Substitutions in a nanobody against a RelE/StbE family toxin

A tryptophan on a strand stands out in the otherwise helical site studied here, among leucines, alanines and acidic side chains. The target was a type II toxin-antitoxin system mRNA interferase toxin of the RelE/StbE family, from Gammaproteobacteria. All structures and binding effects came from computation rather than experiment.

Target sequence: MRVRWLALALRDLEGITDYIAQDSPGAALRMADRIELCVQGLERHPEQGRAGRVSSTRELVVTSTPYLVVYRLNTQSVDILRVLHGAQQWPPGGS

Starting nanobody: EVQLQESGGGLVQAGGSLRLSCAASGSIPSNSRMGWYRQAPGKQREVVAVIRSSGFLFYVDSVKGRFTISRDNAKNTVYLQMNSLKPEDTAVYYCNVKTISPDQKEEWGKGTLVTVSS

Co-folded model of the target and the binder:
Amino acid sequence: MRVRWLALALRDLEGITDYIAQDSPGAALRMADRIELCVQGLERHPEQGRAGRVSSTRELVVTSTPYLVVYRLNTQSVDILRVLHGAQQWPPGGS
Amino acid sequence: EVQLQESGGGLVQAGGSLRLSCAASGSIPSNSRMGWYRQAPGKQREVVAVIRSSGFLFYVDSVKGRFTISRDNAKNTVYLQMNSLKPEDTAVYYCNVKTISPDQKEEWGKGTLVTVSS
């Protein structure tokens, strides 16, 4: 299945990398590489994540990091919706 | 195997602009990121800008708003547009390709010198 990064997920990744890059741009890139590598696994194993807290979504924990990926399965694509720190409130707005 | 060739370096006055190009020979895997690094005399090589296959762009803070990375997939080429250049931007600029895979293969260009005079 094709992986598609939606705009909010790219913005999430930007926030993560900007935060880490304040201390180390190299570490920011390594974190982004790890997240992207985990997401690539969804091309072959799109159902490996758990059922998501939001209906019709799934969640994939990025191993050895505090981040998780929120995604949706479509007929021919895996849409990456968000990349969140595990401590963040999800869904937003206090539920 | 991918080979990278940079061009576009040179001498420029502070406040000026340069456009670097990096042409890749051979196939670049679709799951690769491309980027620019630089190394000033006596310093470690540092990342400048990265473009990922997802469309994600990364810039180090010192170049944000002044530098723009872009890619032309038809020409197998990545660019760095450098505006409002400062003497601190003086360095050898290297092109980089890294495949996002368990092997994490990485290729580097030979570098192109950028000198910014005050």

Numbering runs sequentially along each chain, without an antibody scheme. Every substitution was made in the binder, on the best design so far, called the reference.

1. R to L at position 52 and S to V at position 54, both in CDR2, together ranked above the starting design for predicted binding. R52 had formed salt bridges with target D33 and E36, whereas L52 only grazed the surface. V54 kept the serine's contact with target W5 and added L10 and E36, while binder S53 gained a hydrogen bond to E36. Better nonpolar packing may have outweighed the lost salt bridges, though the pair alone could not apportion credit. This variant became the reference.

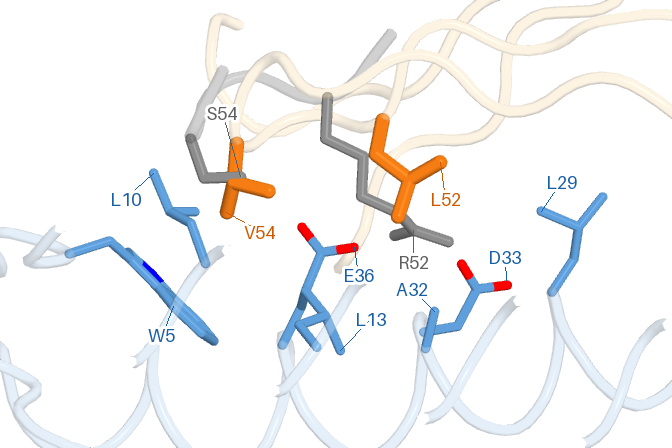
R to L at 52 and S to V at 54 near target W5, L10, D33 and E36, with old side chains gray, new ones orange and target residues blue. Throughout, dashed lines are the polar contacts of just the one model drawn; the text counts only contacts that most of the models share.

2. Introducing F to V at position 56 in CDR2 and K to P at position 98 in CDR3 impaired predicted binding. V56 kept target E14 but exchanged T17 for L10. Proline gave up the lysine's salt bridge to target D33, and binder I100 lost its backbone hydrogen bond to Q40, perhaps because proline constrained the loop. Either substitution could have been responsible, and neither was kept.

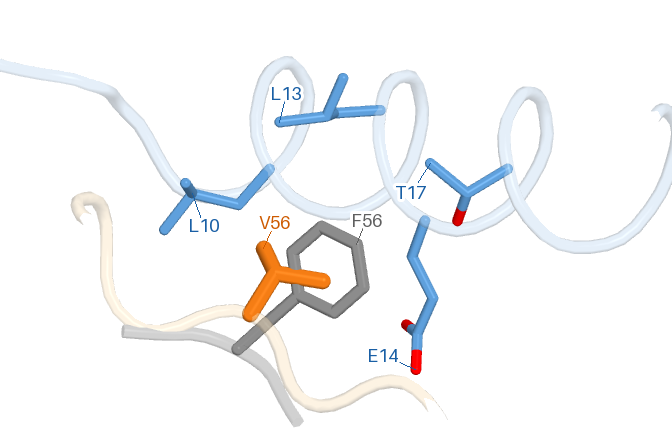
F to V at 56 beside target L10, L13, E14 and T17.

3. With R to A at position 33 in CDR1 and I to K at position 100 in CDR3, the binder was expected to bind far worse. Alanine could replace neither the arginine's packing nor its salt bridge with target D33. K100 still reached target E36 and Q40, but lost the isoleucine's packing on D33 and L37. Both changes withdrew contacts from the same helix, and their costs could not be separated.

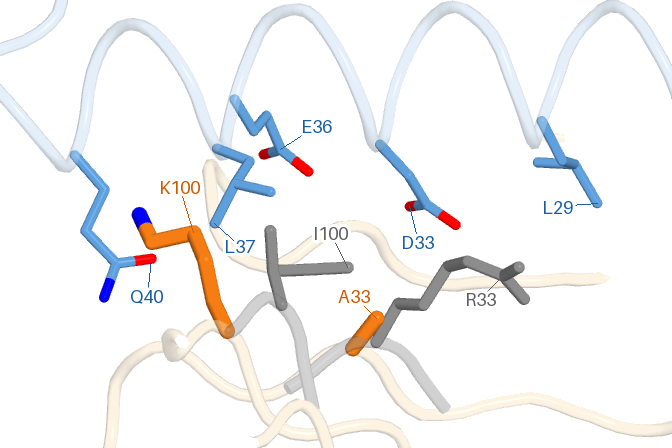
R to A at 33 and I to K at 100 near target D33, E36, L37 and Q40.

4. The prediction for V to S at position 54 was, in a word, worse. The restored serine touched target W5 and hydrogen-bonded to E36, but lost the valine's packing on L10 and E36. This reversal isolated the valine's contribution and suggested that covering the W5 and L10 patch was worth more than added hydrogen bonds. V54 stayed.

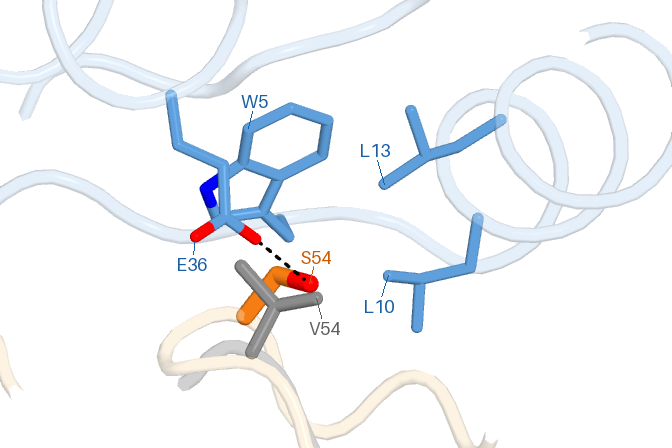
V to S at 54 among target W5, L10, L13 and E36.

5. R to I at position 33 gave what was predicted to be a far poorer binder than the reference. Isoleucine barely reached target D33 and E36, where arginine had packed against D33 and paired with its charge. This substitution alone sufficed for a large loss, which pointed to a need for a long, positively charged side chain.

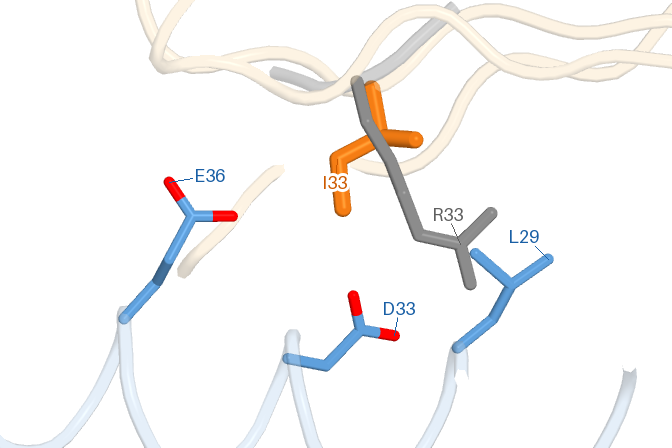
R to I at 33 facing target L29, D33 and E36.

6. Against the target, I to S at position 100 performed worse than the reference in the modelling. Isoleucine had lain across target D33, E36 and L37, with its backbone hydrogen-bonded to Q40. Serine made only glancing contact. Nonpolar bulk probably mattered here, since even acidic side chains offer carbon atoms to pack against.

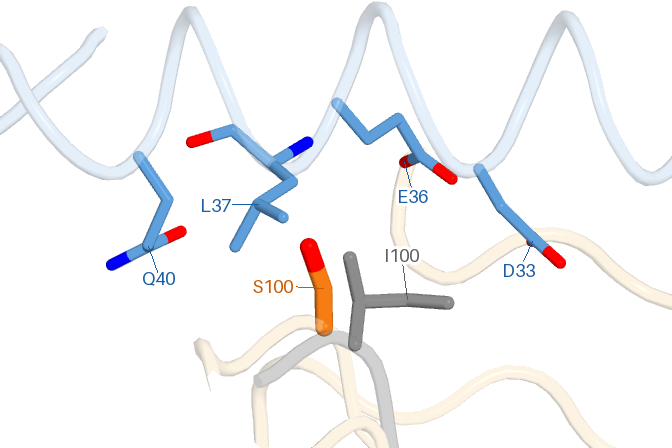
I to S at 100 beside target D33, E36, L37 and Q40.

7. Compared with the reference, K to H at position 98 ranked about equally for predicted binding. Histidine, shorter and mostly uncharged, scarcely touched target D33, and the lysine's salt bridge disappeared. That bridge seemed dispensable, perhaps because binder R33 already paired with the same aspartate. The reference kept K98.

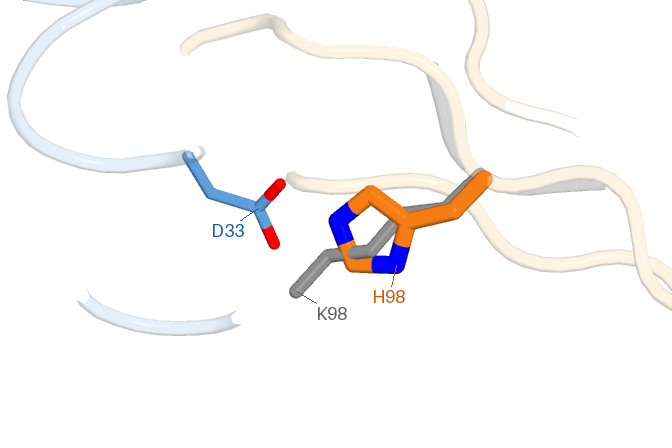
K to H at 98 near target D33.

8. Introducing F to L at position 56 improved predicted binding. Phenylalanine had rested on target E14 and T17, whereas leucine packed on L10, L13 and E14. Elsewhere, binder P102 gained contact with target L37, and binder F58 lost contact with T17. The flexible, branched leucine plausibly fitted the target's leucine pair better than a flat ring did. This variant became the reference, carrying L52, V54 and L56.

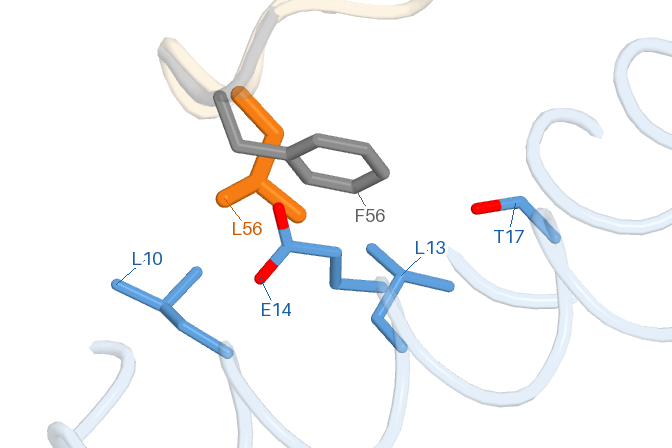
F to L at 56 against target L10, L13, E14 and T17.

9. With L to F at position 56 and F to K at position 58, both in CDR2, the binder was expected to bind worse. F56 touched the same target residues as the leucine this time. K58 formed salt bridges with target E14 and D18 and a hydrogen bond to T17, but abandoned the ring's packing on A21, P25, A28 and L29. Uncovering that patch may have been costly, although undoing the favorable leucine could also explain the result.

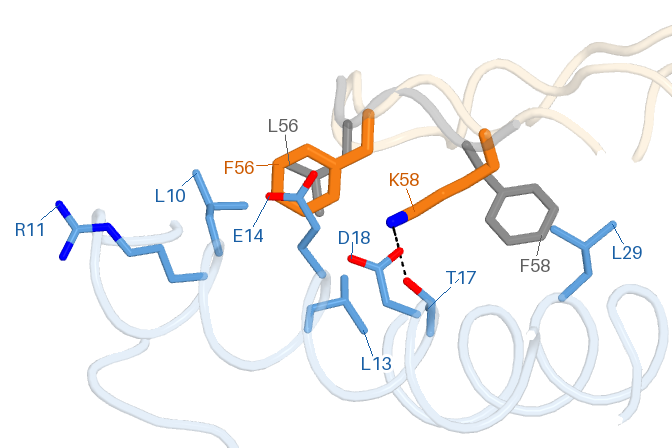
L to F at 56 and F to K at 58 near target L10, L13, E14, T17, D18 and L29.

10. For L to T at position 52, the computed verdict was worse. Leucine had brushed target L13, L29, A32 and E36, while threonine brushed only E36. Binder P102 also lost its contact with target L37. Such light contacts explained little, but the smaller, more polar threonine may have left space unfilled.

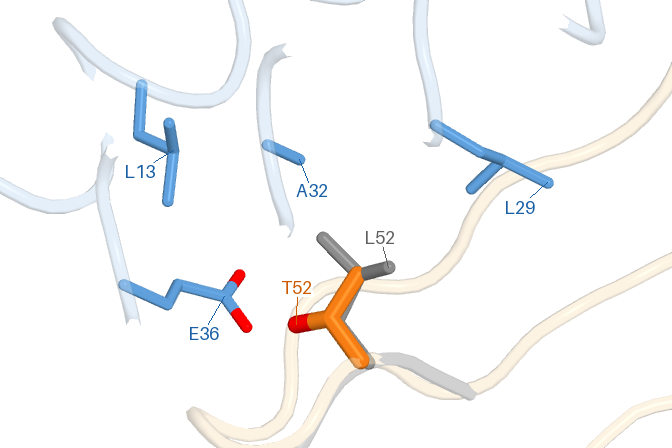
L to T at 52 among target L13, L29, A32 and E36.

11. L to Y at position 52 gave a binder predicted to be on par with the reference. Unlike leucine, tyrosine packed firmly on target L29, A32 and D33, and hydrogen-bonded to D33 and the L29 backbone. However, binder V47, S53 and L56 lost contacts with target P25, E36 and L10, respectively. The gains and losses apparently cancelled, and L52 stayed.

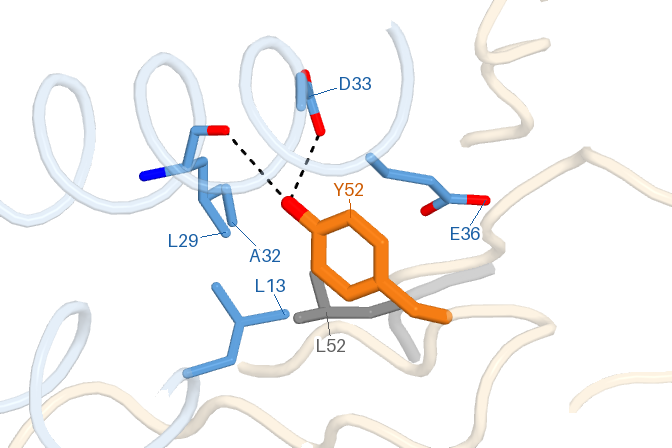
L to Y at 52 beside target L29, A32 and D33.

12. S to D at position 101, in CDR3, performed about as well as the reference in the modelling. Both side chains only skimmed target L37, so the new charge probably remained in solvent. Binder I100 lost its backbone hydrogen bond to target Q40, among other shifts, without an evident net cost. The substitution was not kept.

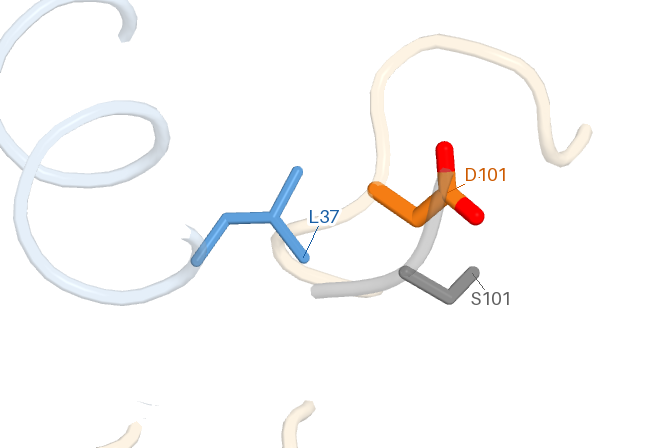
S to D at 101 near target L37.

13. Set against the reference, L to W at position 56 ranked lower for predicted binding. Tryptophan hydrogen-bonded to target E14 and packed on E14, T17 and D18, but left L10 and L13. The large ring seemed to fit poorly beside the leucine pair and lay on more polar surface instead.

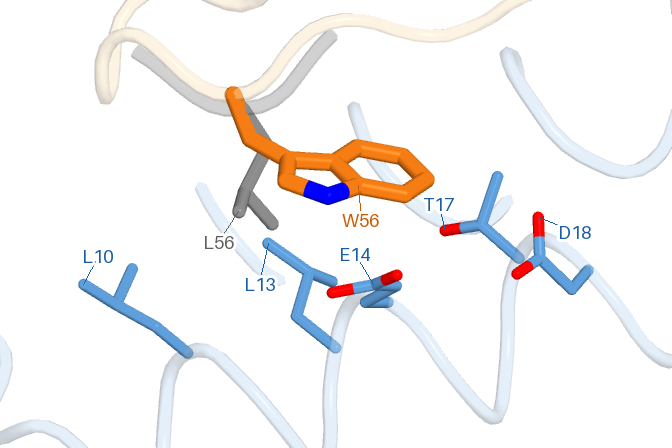
W in place of L at 56, with target L10, L13, E14, T17 and D18.

14. Introducing V to F at position 54 and F to H at position 58 greatly impaired predicted binding. F54 kept the valine's contacts and added target L13, but binder L56 lost L10, possibly through crowding. H58 packed only on target T17, leaving A21, P25, A28 and L29. Either crowding or the uncovered nonpolar patch could have driven the loss.

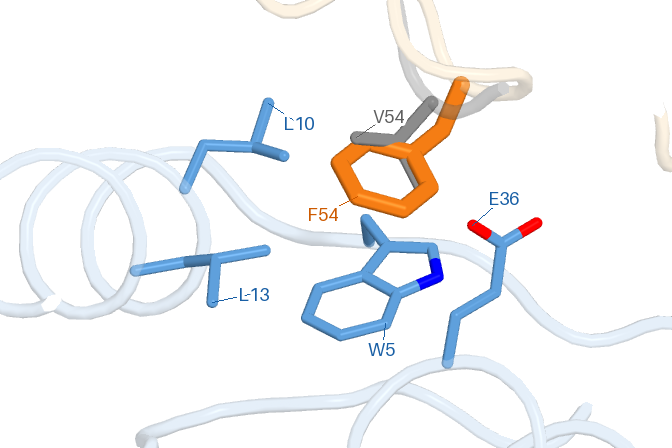
V to F at 54 among target W5, L10, L13 and E36.

15. With L to D at position 56, the binder was expected to bind worse. Aspartate barely met target L10 and lost the leucine's packing on L13 and E14. A carboxylate is costly to bury against leucines, and nearby E14 may also have repelled it.

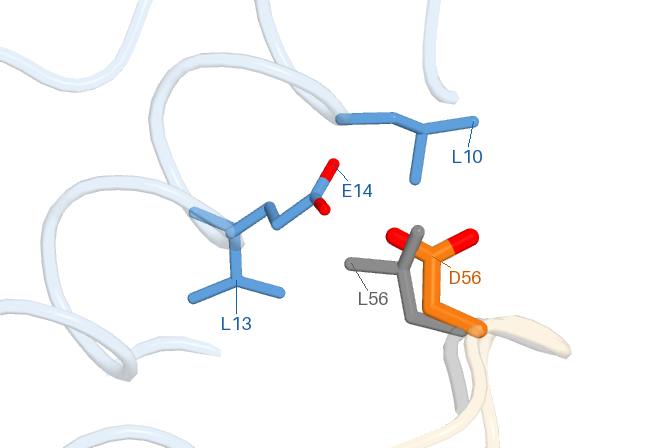
L to D at 56 beside target L10, L13 and E14.

16. The predicted effect of S to E at position 101 was neutral. Serine had skimmed target L37, and the longer glutamate reached L37 and Q40 just as lightly. As with aspartate, this suggested a peripheral position that tolerated negative charge. The reference was unchanged.

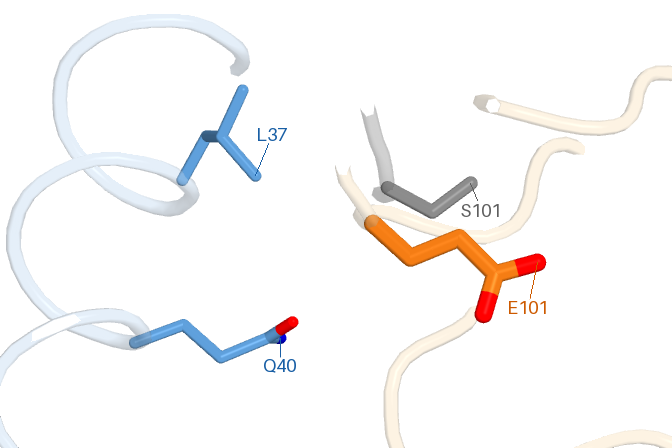
S to E at 101 near target L37 and Q40.

The best design overall was variant 8, with R to L at position 52, S to V at position 54 and F to L at position 56. It ranked above the start for predicted binding, and its interface was modelled with confidence.

Final nanobody: EVQLQESGGGLVQAGGSLRLSCAASGSIPSNSRMGWYRQAPGKQREVVAVILSVGLLFYVDSVKGRFTISRDNAKNTVYLQMNSLKPEDTAVYYCNVKTISPDQKEEWGKGTLVTVSS

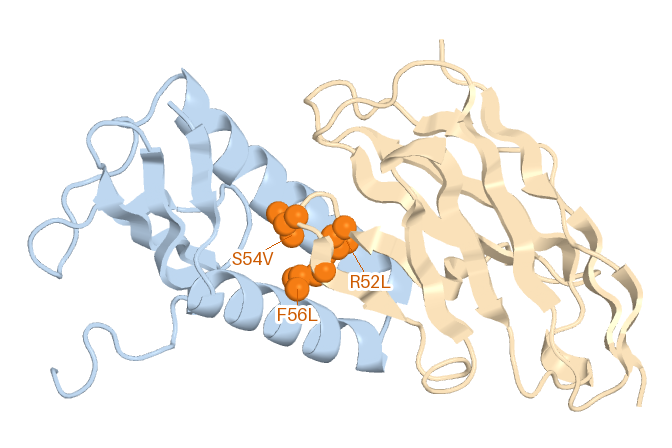
The final complex, with the target pale blue, the binder pale orange and side chains that differ from the start as orange spheres.

For this target, the predictions favored nonpolar packing anchored by a salt bridge from binder R33 to target D33. They favored valine at binder position 54 over target W5 and L10, leucine at 56 against L10 and L13, and isoleucine at 100 across D33, E36 and L37. Position 52 accepted leucine or tyrosine. Binder F58, alongside framework V47, V50 and V60, covered the patch around target P25 and L29 and seemed worth keeping, although it was never changed alone. Position 98 tolerated histidine, and 101 tolerated acidic residues. The predictions argued against removing the arginine at 33, placing small polar residues at 52, 54 or 100, and putting an aromatic ring or an aspartate at 56.